# Stepwise mutation of a minibinder against a family 2 glycosyltransferase

The target is a glycosyltransferase family 2 protein from an endosymbiont of *Riftia pachyptila*.

Target sequence: MEKQVSGRIAESDGMGVPPVSLIIVNHDAGPMLADCIASSLDQAEEIIVVDNASSDNSLALLEARFPAESHIHLIRNRTNLGFAAACNIGLERARGDYLMFLNPDCLLELGCVARLVSAHKSYTDTGMVGGLLLNPSGT

Starting binder sequence: QSLSLEDLKLLLKGIIKAPNRKEAVSKIMDYAEKEAKKLNAEVVFVLIPKSPDGPVGRFKIAYAN

Computed backbone of the complex, before any changes:
């Protein structure tokens, strides 16, 4: 009988993922949802997708791309509860030392989450780090 | 869109007053949205610690004056 080895998150060679629960609120994000998650898989201990009653194929595409991924958790709301309520549902499930709320239309650069956690730790009074994307002239 | 730290304006907020964690998260999101509007920007992520008041964490969602 194979038991899960305890004491390590996923890596045994000293290289760990950031201790982050990534929370993604999905509402009709189409194929962008799976792309966002693909860029995030090795940057968070768990990925919590809170789906706000999407009617598109975003969840089907996600499940087809990651049919057995054990650290992706999907929560399906029966109705669109709005962004704040969905975030709080993800918050209640999250087990990481940090929470990162990320829009499903974003792709994370390699090492992005680790650098953000380091930025948070480098300031003694920082309660949050937010990423702002300047609107490129509205084009 | 790809998130590169060099291309983002990072927003740091140290202290948010709130009676509980869920309201703190709501205020954090509202603060981020307000700051984004000032800069003609969009919020793409928010990172916060899970447990601001744990045994190790009498900290860091610190509440502002």
């Amino acid at each position: 009988m194979e038991k899960q080895v305890s004491g390590r998150i996923a890596e045994s060679d000293g290289m760990g993922v950031p201790p982050v629960s990534l929370i993604i609120v999905n509402h009709d994000a189409g194929p962008m949802l799976a792309d966002c998650i693909a860029s995030s898989l090795d940057q968070a201990e768990e990925i919590i997708v809170v789906d706000n009653a999407s009617s598109d194929n975003s969840l089907a595409l996600l499940e087809a791309r990651f049919p057995a991924e054990s650290h992706i958790h999907l929560i399906r709301n029966r109705t669109n509860l709005g962004f704040a309520a969905a975030c709080n549902i993800g918050l209640e499930r999250a087990r990481g030392d940090y929470l990162m709320f990320l829009n499903p239309d974003c792709l994370l650069e390699l090492g992005c989450v680790a650098r953000l956690v380091s930025a948070h730790k480098s300031y003694t009074d920082t309660g949050m780090v937010g990423g702002l994307l300047l609107n490129p002239s509205g084009t | 869109q790809s998130l590169s730290l060099e291309d983002l304006k990072l927003l740091l907020k140290g202290i948010i007053k709130a009676p509980n964690r869920k309201e703190a998260v709501s205020k954090i999101m509202d603060y981020a949205e307000k700051e984004a509007k000032k800069l003609n920007a969009e919020v793409v992520f928010v990172l916060i610690p899970k447990s601001p008041d744990g045994p190790v964490g009498r900290f860091k969602i610190a509440y502002a004056n």

All structures and binding effects described here are computed, not measured.

## Step 1: A18->L, V43->G, G57->V

Together, the binder mutations A18->L, V43->G and G57->V are predicted to destabilize the complex, and the starting design is kept. Only V43, in strand 1, has steady contacts beforehand, lying against target L132 and hydrogen bonding through its backbone to target N103. Glycine may loosen that strand, but the variant cannot be placed reliably and no single mutation can be blamed.

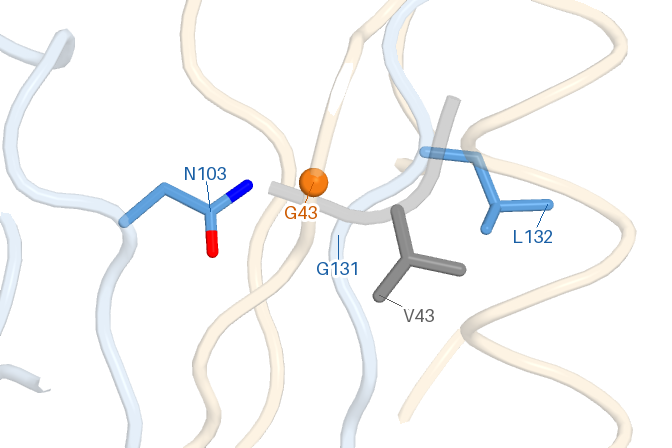
V43->G overlaid on the earlier pose, with the old side chain gray, the new residue orange, and target N103, G131 and L132 blue. Dashes in these pictures mark polar contacts in a single prediction; the text follows the consensus of the predictions, so the two can differ.

## Step 2: L12->E

L12->E leaves predicted binding about the same and is not adopted. This helix 1 position trades hydrophobic contact with target Y123 and V129 for a place near the like charge of target D125. New hydrogen bonds elsewhere, to target D125, G130 and N135, may offset the cost.

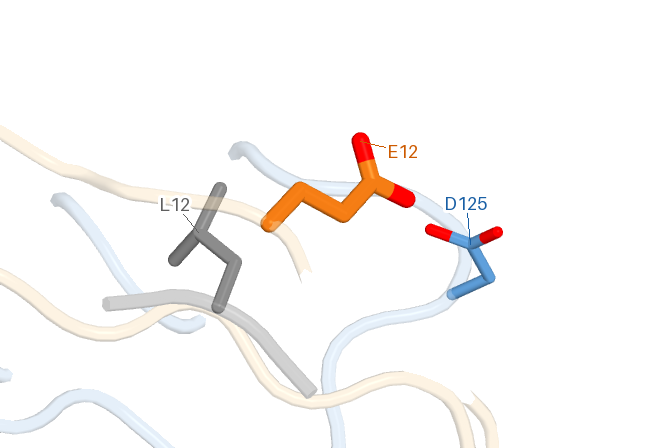
L12->E near target D125, with the old binder overlaid on the new pose.

## Step 3: N40->T, E42->F, V46->I

The calculation disfavors N40->T, E42->F and V46->I as a set, so it is dropped. The original residues form backbone hydrogen bonds with target N135, L133 and F101, respectively. Such bonds do not call for particular side chains, and without a dependable model of the new complex the cause remains open.

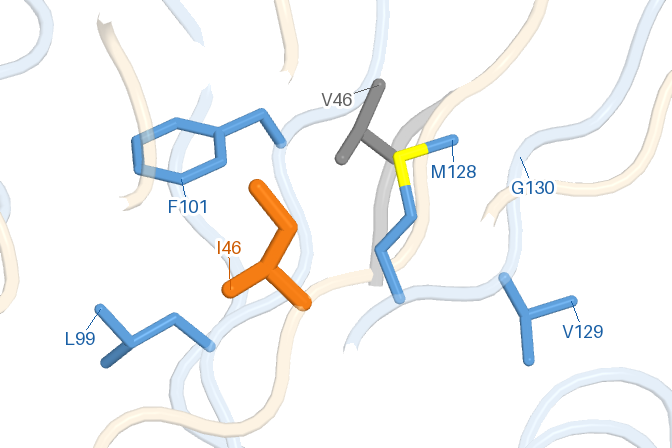
V46->I overlaid on the earlier pose, with target L99, F101, M128, V129 and G130.

## Step 4: L3->F

With L3->F, the design is about as likely to bind, by the model, and the starting sequence remains the best design so far. Phenylalanine preserves this loop position's contact with target C106 and L108 but loses the backbone hydrogen bonds to target L107 and E109. A new salt bridge from binder K60 to target D125 may help compensate.

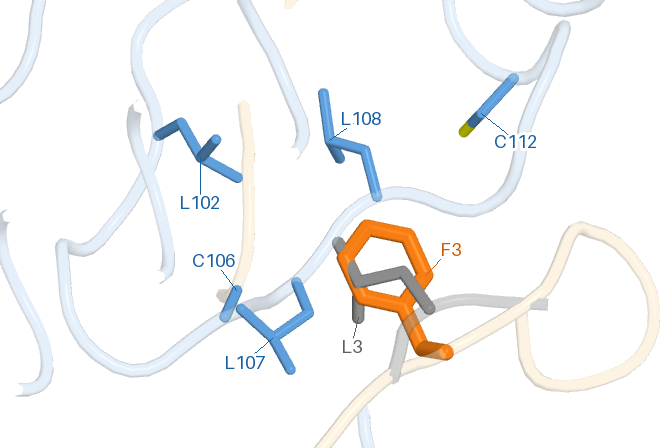
L3->F among target L102, C106, L107, L108 and C112.

## Step 5: L3->I, L47->F, P49->A

Combining L3->I, L47->F and P49->A gives a better predicted binder, which becomes the best design so far. I3 retains the leucine's contacts, and A49, like the proline, rests against target Y98 and H120. In a shifted pose, F47 in strand 1 loses target V129 but stays against target Y98, M100, L116 and V117.

An aromatic ring may fill this hydrophobic patch more fully, and alanine may suit the strand better than proline, although neither effect is isolated.

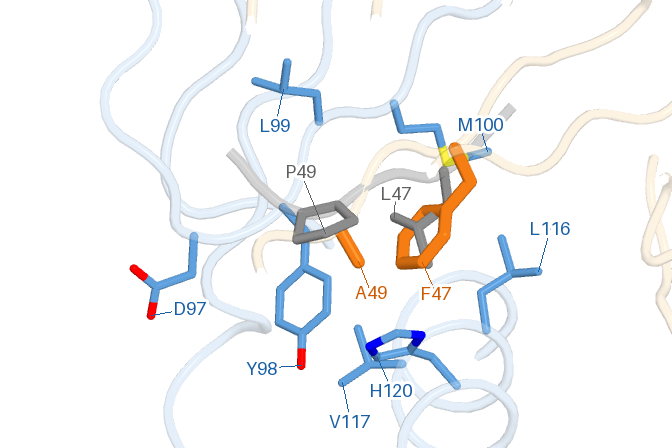
L47->F and P49->A with target residues including Y98, M100, L116, V117 and H120.

## Step 6: V25->I

V25->I makes the design less likely to bind, by the model, and valine stays. From helix 2, V25 nestles against target L91 and F101. Isoleucine is also hydrophobic and branched, so its extra carbon may crowd the site, though the variant has no trustworthy pose in which to check this.

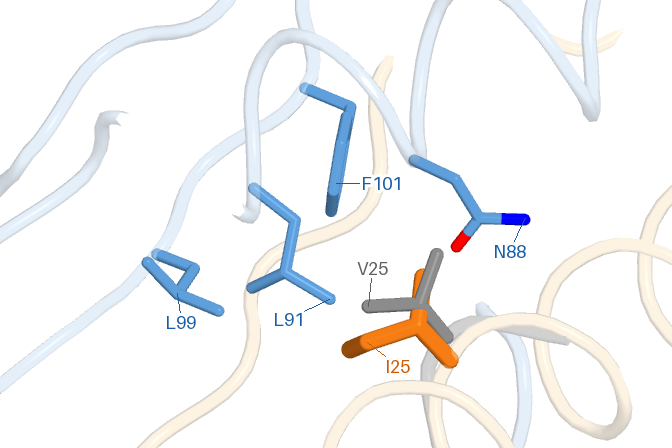
V25->I beside target N88, L91, L99 and F101.

## Step 7: S2->K, S26->D, D30->E

The calculation neither favors nor disfavors S2->K, S26->D and D30->E, and they are not carried forward. Binder position 2 only grazes the target before and after, and position 30 has no lasting contact. As the pose shifts, D26 gains a hydrogen bond to target N88 while binder R58 leaves target H120, changes that may cancel.

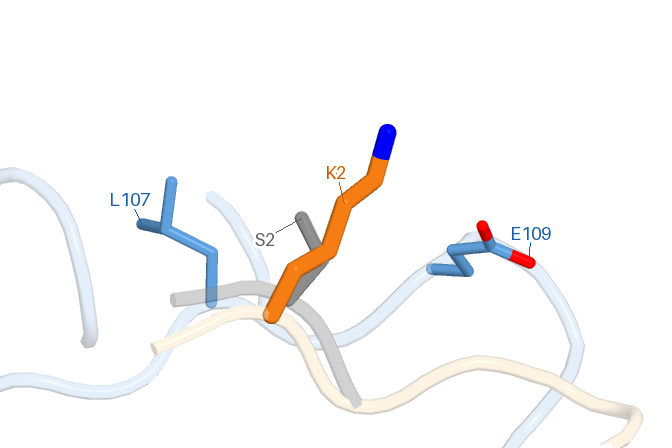
S2->K near target L107 and E109.

## Step 8: I3->M, L11->Y, V46->E

I3->M, L11->Y and V46->E are predicted to destabilize the complex greatly and are discarded. Beforehand, I3 lies against target C106 and L108, L11 against target L132, and V46 against target F101, with which it also pairs backbones. A charge beside that aromatic ring is a plausible cause, but the other mutations may contribute, and the model finds no convincing bound arrangement.

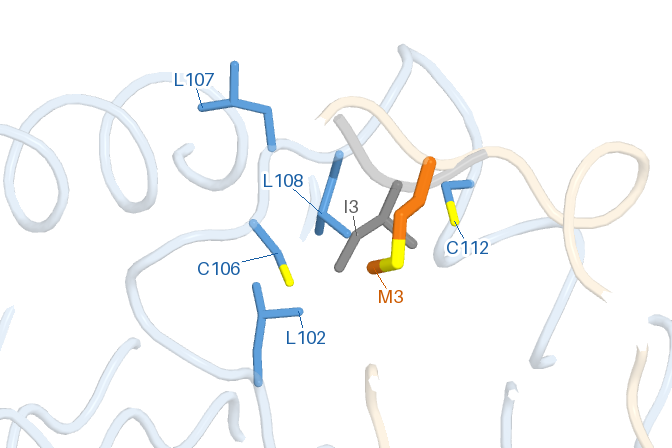
I3->M among target L102, C106, L107, L108 and C112.

## Step 9: L39->Y, F47->V

A poorer predicted binder results from L39->Y with F47->V, and neither is kept. L39 only brushes target L133, whereas F47 covers target Y98, M100, L116 and V117. Valine may be too small for this patch, an inference from the earlier contacts because the variant's placement is uncertain.

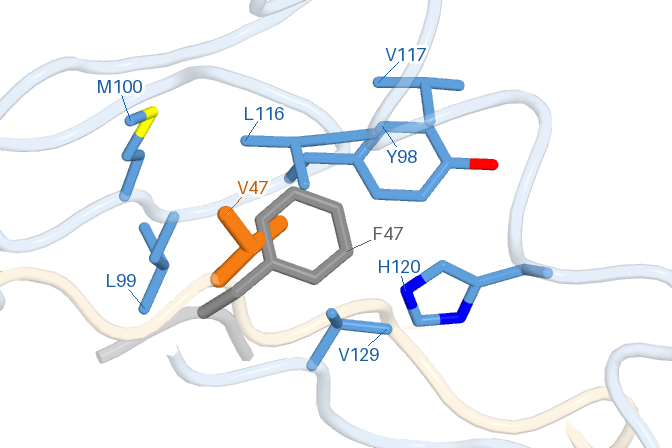
F47->V with target residues including Y98, M100, L116 and V117.

## Step 10: V25->M

V25->M is disfavored by the calculation, leaving the best design so far unchanged. Valine's contacts with target L91 and F101 give way to a poorly defined complex. Since flexible methionine and branched isoleucine both do worse, the site appears to have little room beyond a valine.

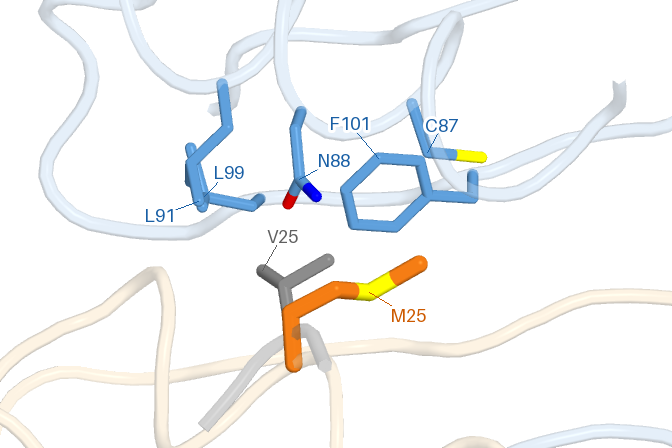
V25->M beside target C87, N88, L91, L99 and F101.

## Step 11: L11->G, I48->L

Predicted stability holds roughly level with L11->G and I48->L, which are not adopted. G11 gives up contact with target L132, while L48 keeps both the backbone pairing and the side-chain contact with target L99. The pose shifts and binder K22 gains a salt bridge to target E92, so the loss at position 11 may be either minor or compensated.

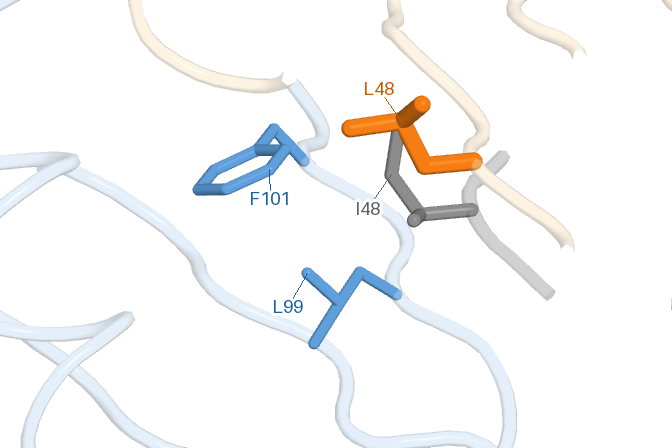
I48->L next to target L99 and F101.

## Step 12: L39->F, K60->L, A62->Q

By the model, a variant carrying L39->F, K60->L and A62->Q is less likely to bind, and it is set aside. In strand 2, K60 rests on target L134 and A62 skims it, while L39 in helix 2 is marginally in reach of target L133. No reliable new pose emerges, and these earlier contacts do not explain the decline.

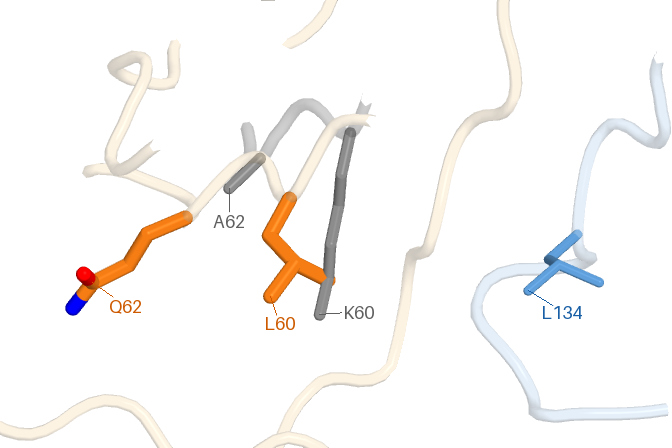
K60->L and A62->Q near target L134.

## Step 13: I16->P, M29->I, E42->H

I16->P, M29->I and E42->H are predicted to stabilize the complex greatly, giving a new best design so far. In helix 2, I29 keeps methionine's contacts with target F83 and F101 and adds target A84 and C87. H42 removes a negative charge close to target D105. Position 16 has no steady contact in either form, though proline could reshape helix 1.

The pose shifts, bringing a salt bridge from binder K22 to target E92 and a hydrogen bond from binder S26 to target N88. Closer hydrophobic fit and reduced repulsion are both plausible contributors, but their shares cannot be separated.

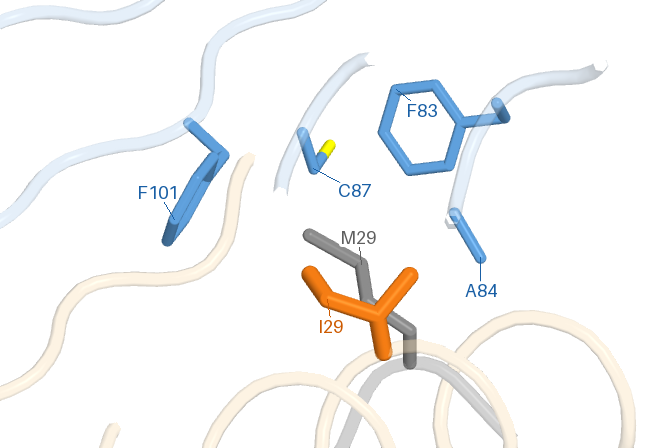
M29->I with target F83, A84, C87 and F101.

## Step 14: S26->A, I61->T

The pair S26->A and I61->T yields a far poorer predicted binder and is dropped. Alanine lacks the hydroxyl of S26, and the hydrogen bond to target N88 disappears. Position 61 has no steady target contact before or after, yet the pose moves and binder L5 and L12 lose target L116 and M128, respectively. The missing bond, an indirect effect of T61, or both could be responsible.

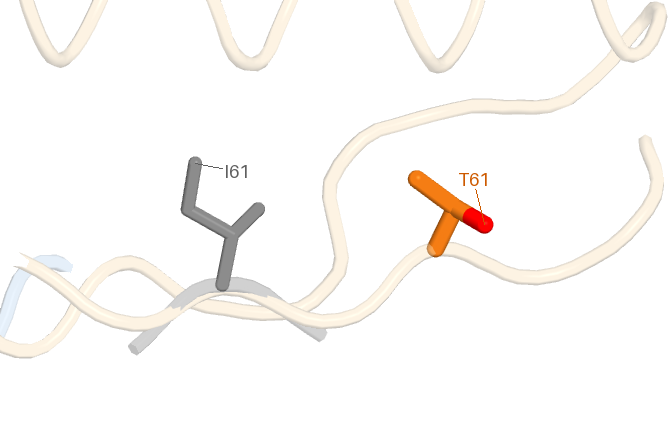
I61->T with the old binder overlaid on the new pose and no target residue close enough to draw.

## Step 15: I61->K

On its own, I61->K is predicted to destabilize the complex, so isoleucine remains. Neither side chain engages the target. In the altered pose, binder I29 loses target A84 and binder E33 loses target F83, although helix 1 picks up contacts with target G130 and L133. Both polar replacements at position 61 accompany a decline, suggesting that isoleucine supports the binder's own structure.

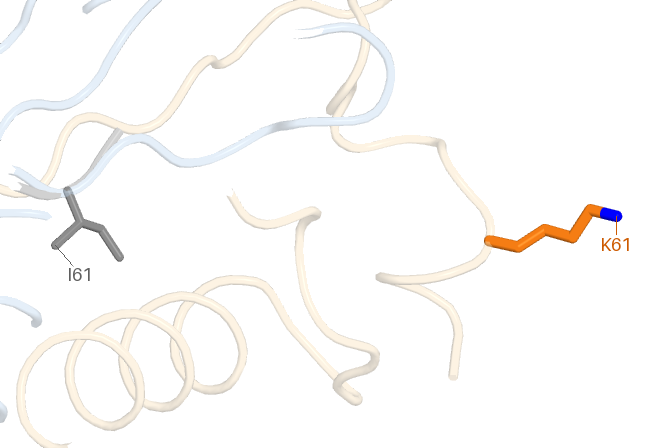
I61->K with the old binder overlaid on the new pose and no target residue within drawing range.

## Step 16: V46->I

The calculation favors V46->I, and it joins the best design so far. Like valine, I46 pairs with the backbone of target F101 and leans against that residue, while binder I48 loses its contact there. The slightly larger side chain may fit the ring more closely. This suggests that the decline in step 3 comes from the accompanying mutations or from the different sequence background.

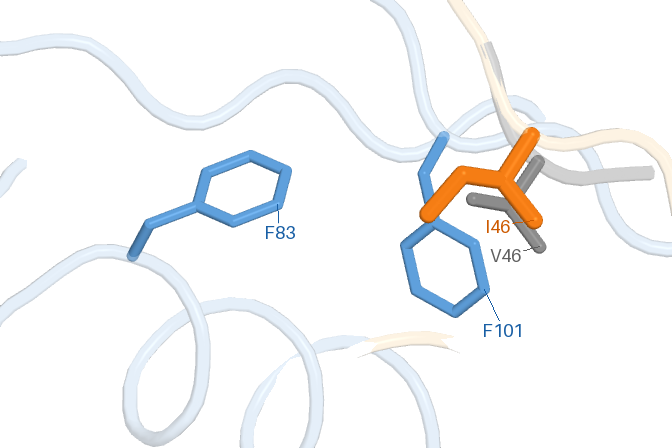
V46->I beside target F83 and F101.

## Step 17: K13->Q, R58->F, Y63->E

K13->Q, R58->F and Y63->E make binding less likely, by the model, and are not retained. R58 in strand 2 lies against target D125, whereas F58 makes only glancing contact with target L116. Binder positions 13 and 63 have no steady contacts in either design. The pose also shifts, separating binder I29 from target F83 and binder F47 from target H120, which may contribute to the decline.

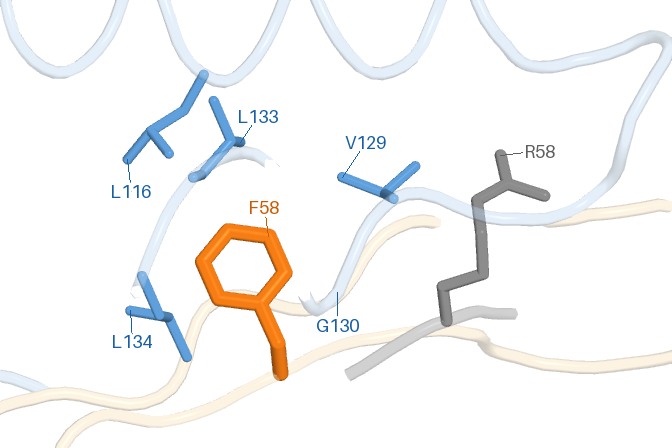
R58->F with target L116, V129, G130, L133 and L134, the old binder overlaid on the new pose.

## Step 18: K9->E, G14->S

With K9->E and G14->S, the design is a better predicted binder, and both are carried forward. Neither helix 1 position contacts the target steadily before or after. Elsewhere, binder V43 gains target F83 and binder K60 loses target H120. The contacts do not clearly explain the gain, though replacing glycine may steady the helix.

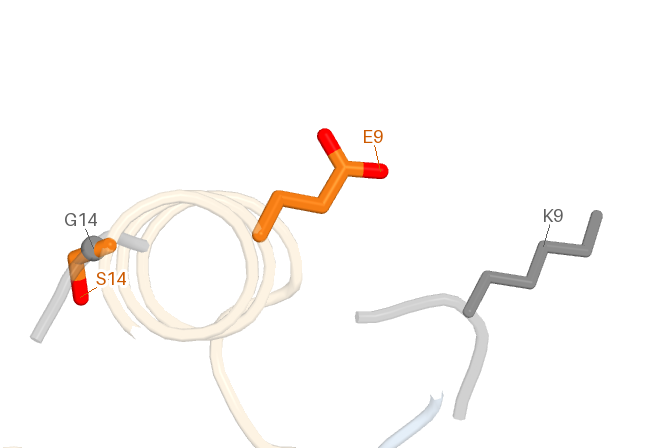
G14->S and K9->E, with the old binder overlaid on the new pose and no target residue near enough to show.

## Step 19: R58->N, A64->I

R58->N with A64->I is disfavored by the calculation and is not kept. In the best design so far, R58 stretches along target Y123 and V129, and A64 meets target P136. The shorter N58 only brushes target H120, and I64 has no lasting contact. Strand 2 thus appears to lose its hold at both positions, while binder V25 and V43 also part from target L99 and F83, respectively.

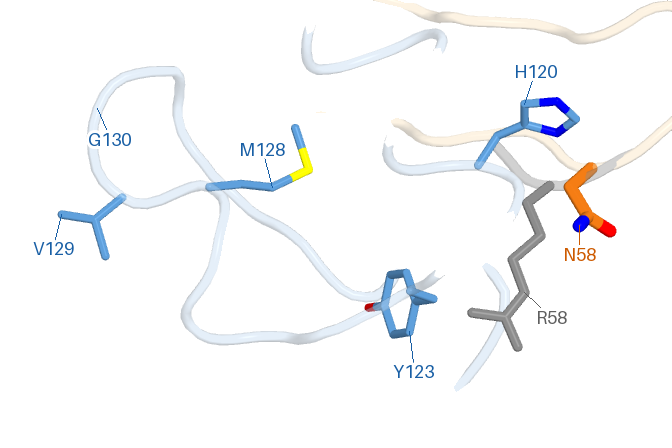
R58->N with target H120, Y123, M128, V129 and G130.

## Final design

The overall best design comes from step 18 and is a far better predicted binder than the start. It carries L3->I, K9->E, G14->S, I16->P, M29->I, E42->H, V46->I, L47->F and P49->A.

Final sequence: QSISLEDLELLLKSIPKAPNRKEAVSKIIDYAEKEAKKLNAHVVFIFIAKSPDGPVGRFKIAYAN

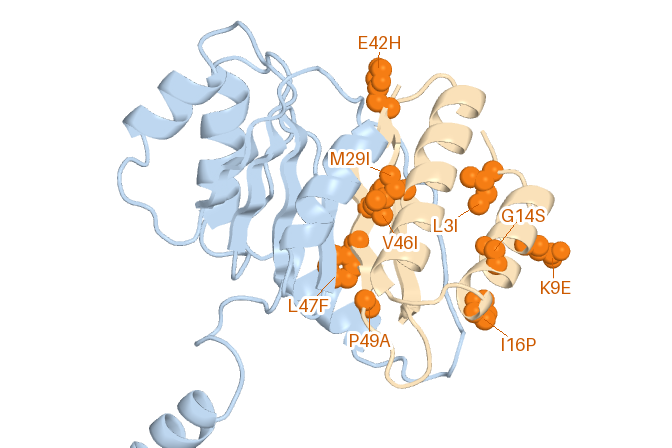
The whole final complex, with the target pale blue, the binder pale orange and the side chains that differ from the start as orange spheres.

## What the target wants from a binder

The predictions favor a strand that pairs with the target's backbone and presents hydrophobic side chains on both faces. Binder V44, I46, I48 and K50 hydrogen bond to target N103, F101, L99 and D97, respectively. Binder F45 and F47 cover the patch around target M100 and L116. At binder position 46, isoleucine is preferred to valine, the only gain traced to a single mutation.

In helix 2, the favored design has a compact valine at 25 against target L91, L99 and F101, and an isoleucine at 29 against target F83, A84, C87 and F101. Polar links lie alongside, from binder K22 to target E92 and from binder S26 to target N88. In strand 2, it keeps long side chains at 58 and 60, a small one at 64, and a hydrophobic residue at 61 that appears to act indirectly.

Single mutations argue against enlarging binder position 25 or placing lysine at 61. Less certainly, because the mutations come in groups, the predictions disfavor glycine at 43, a negative charge at 42 or 46, a small side chain at 47, and loss of the hydrogen-bonding group at 26 or the arginine at 58.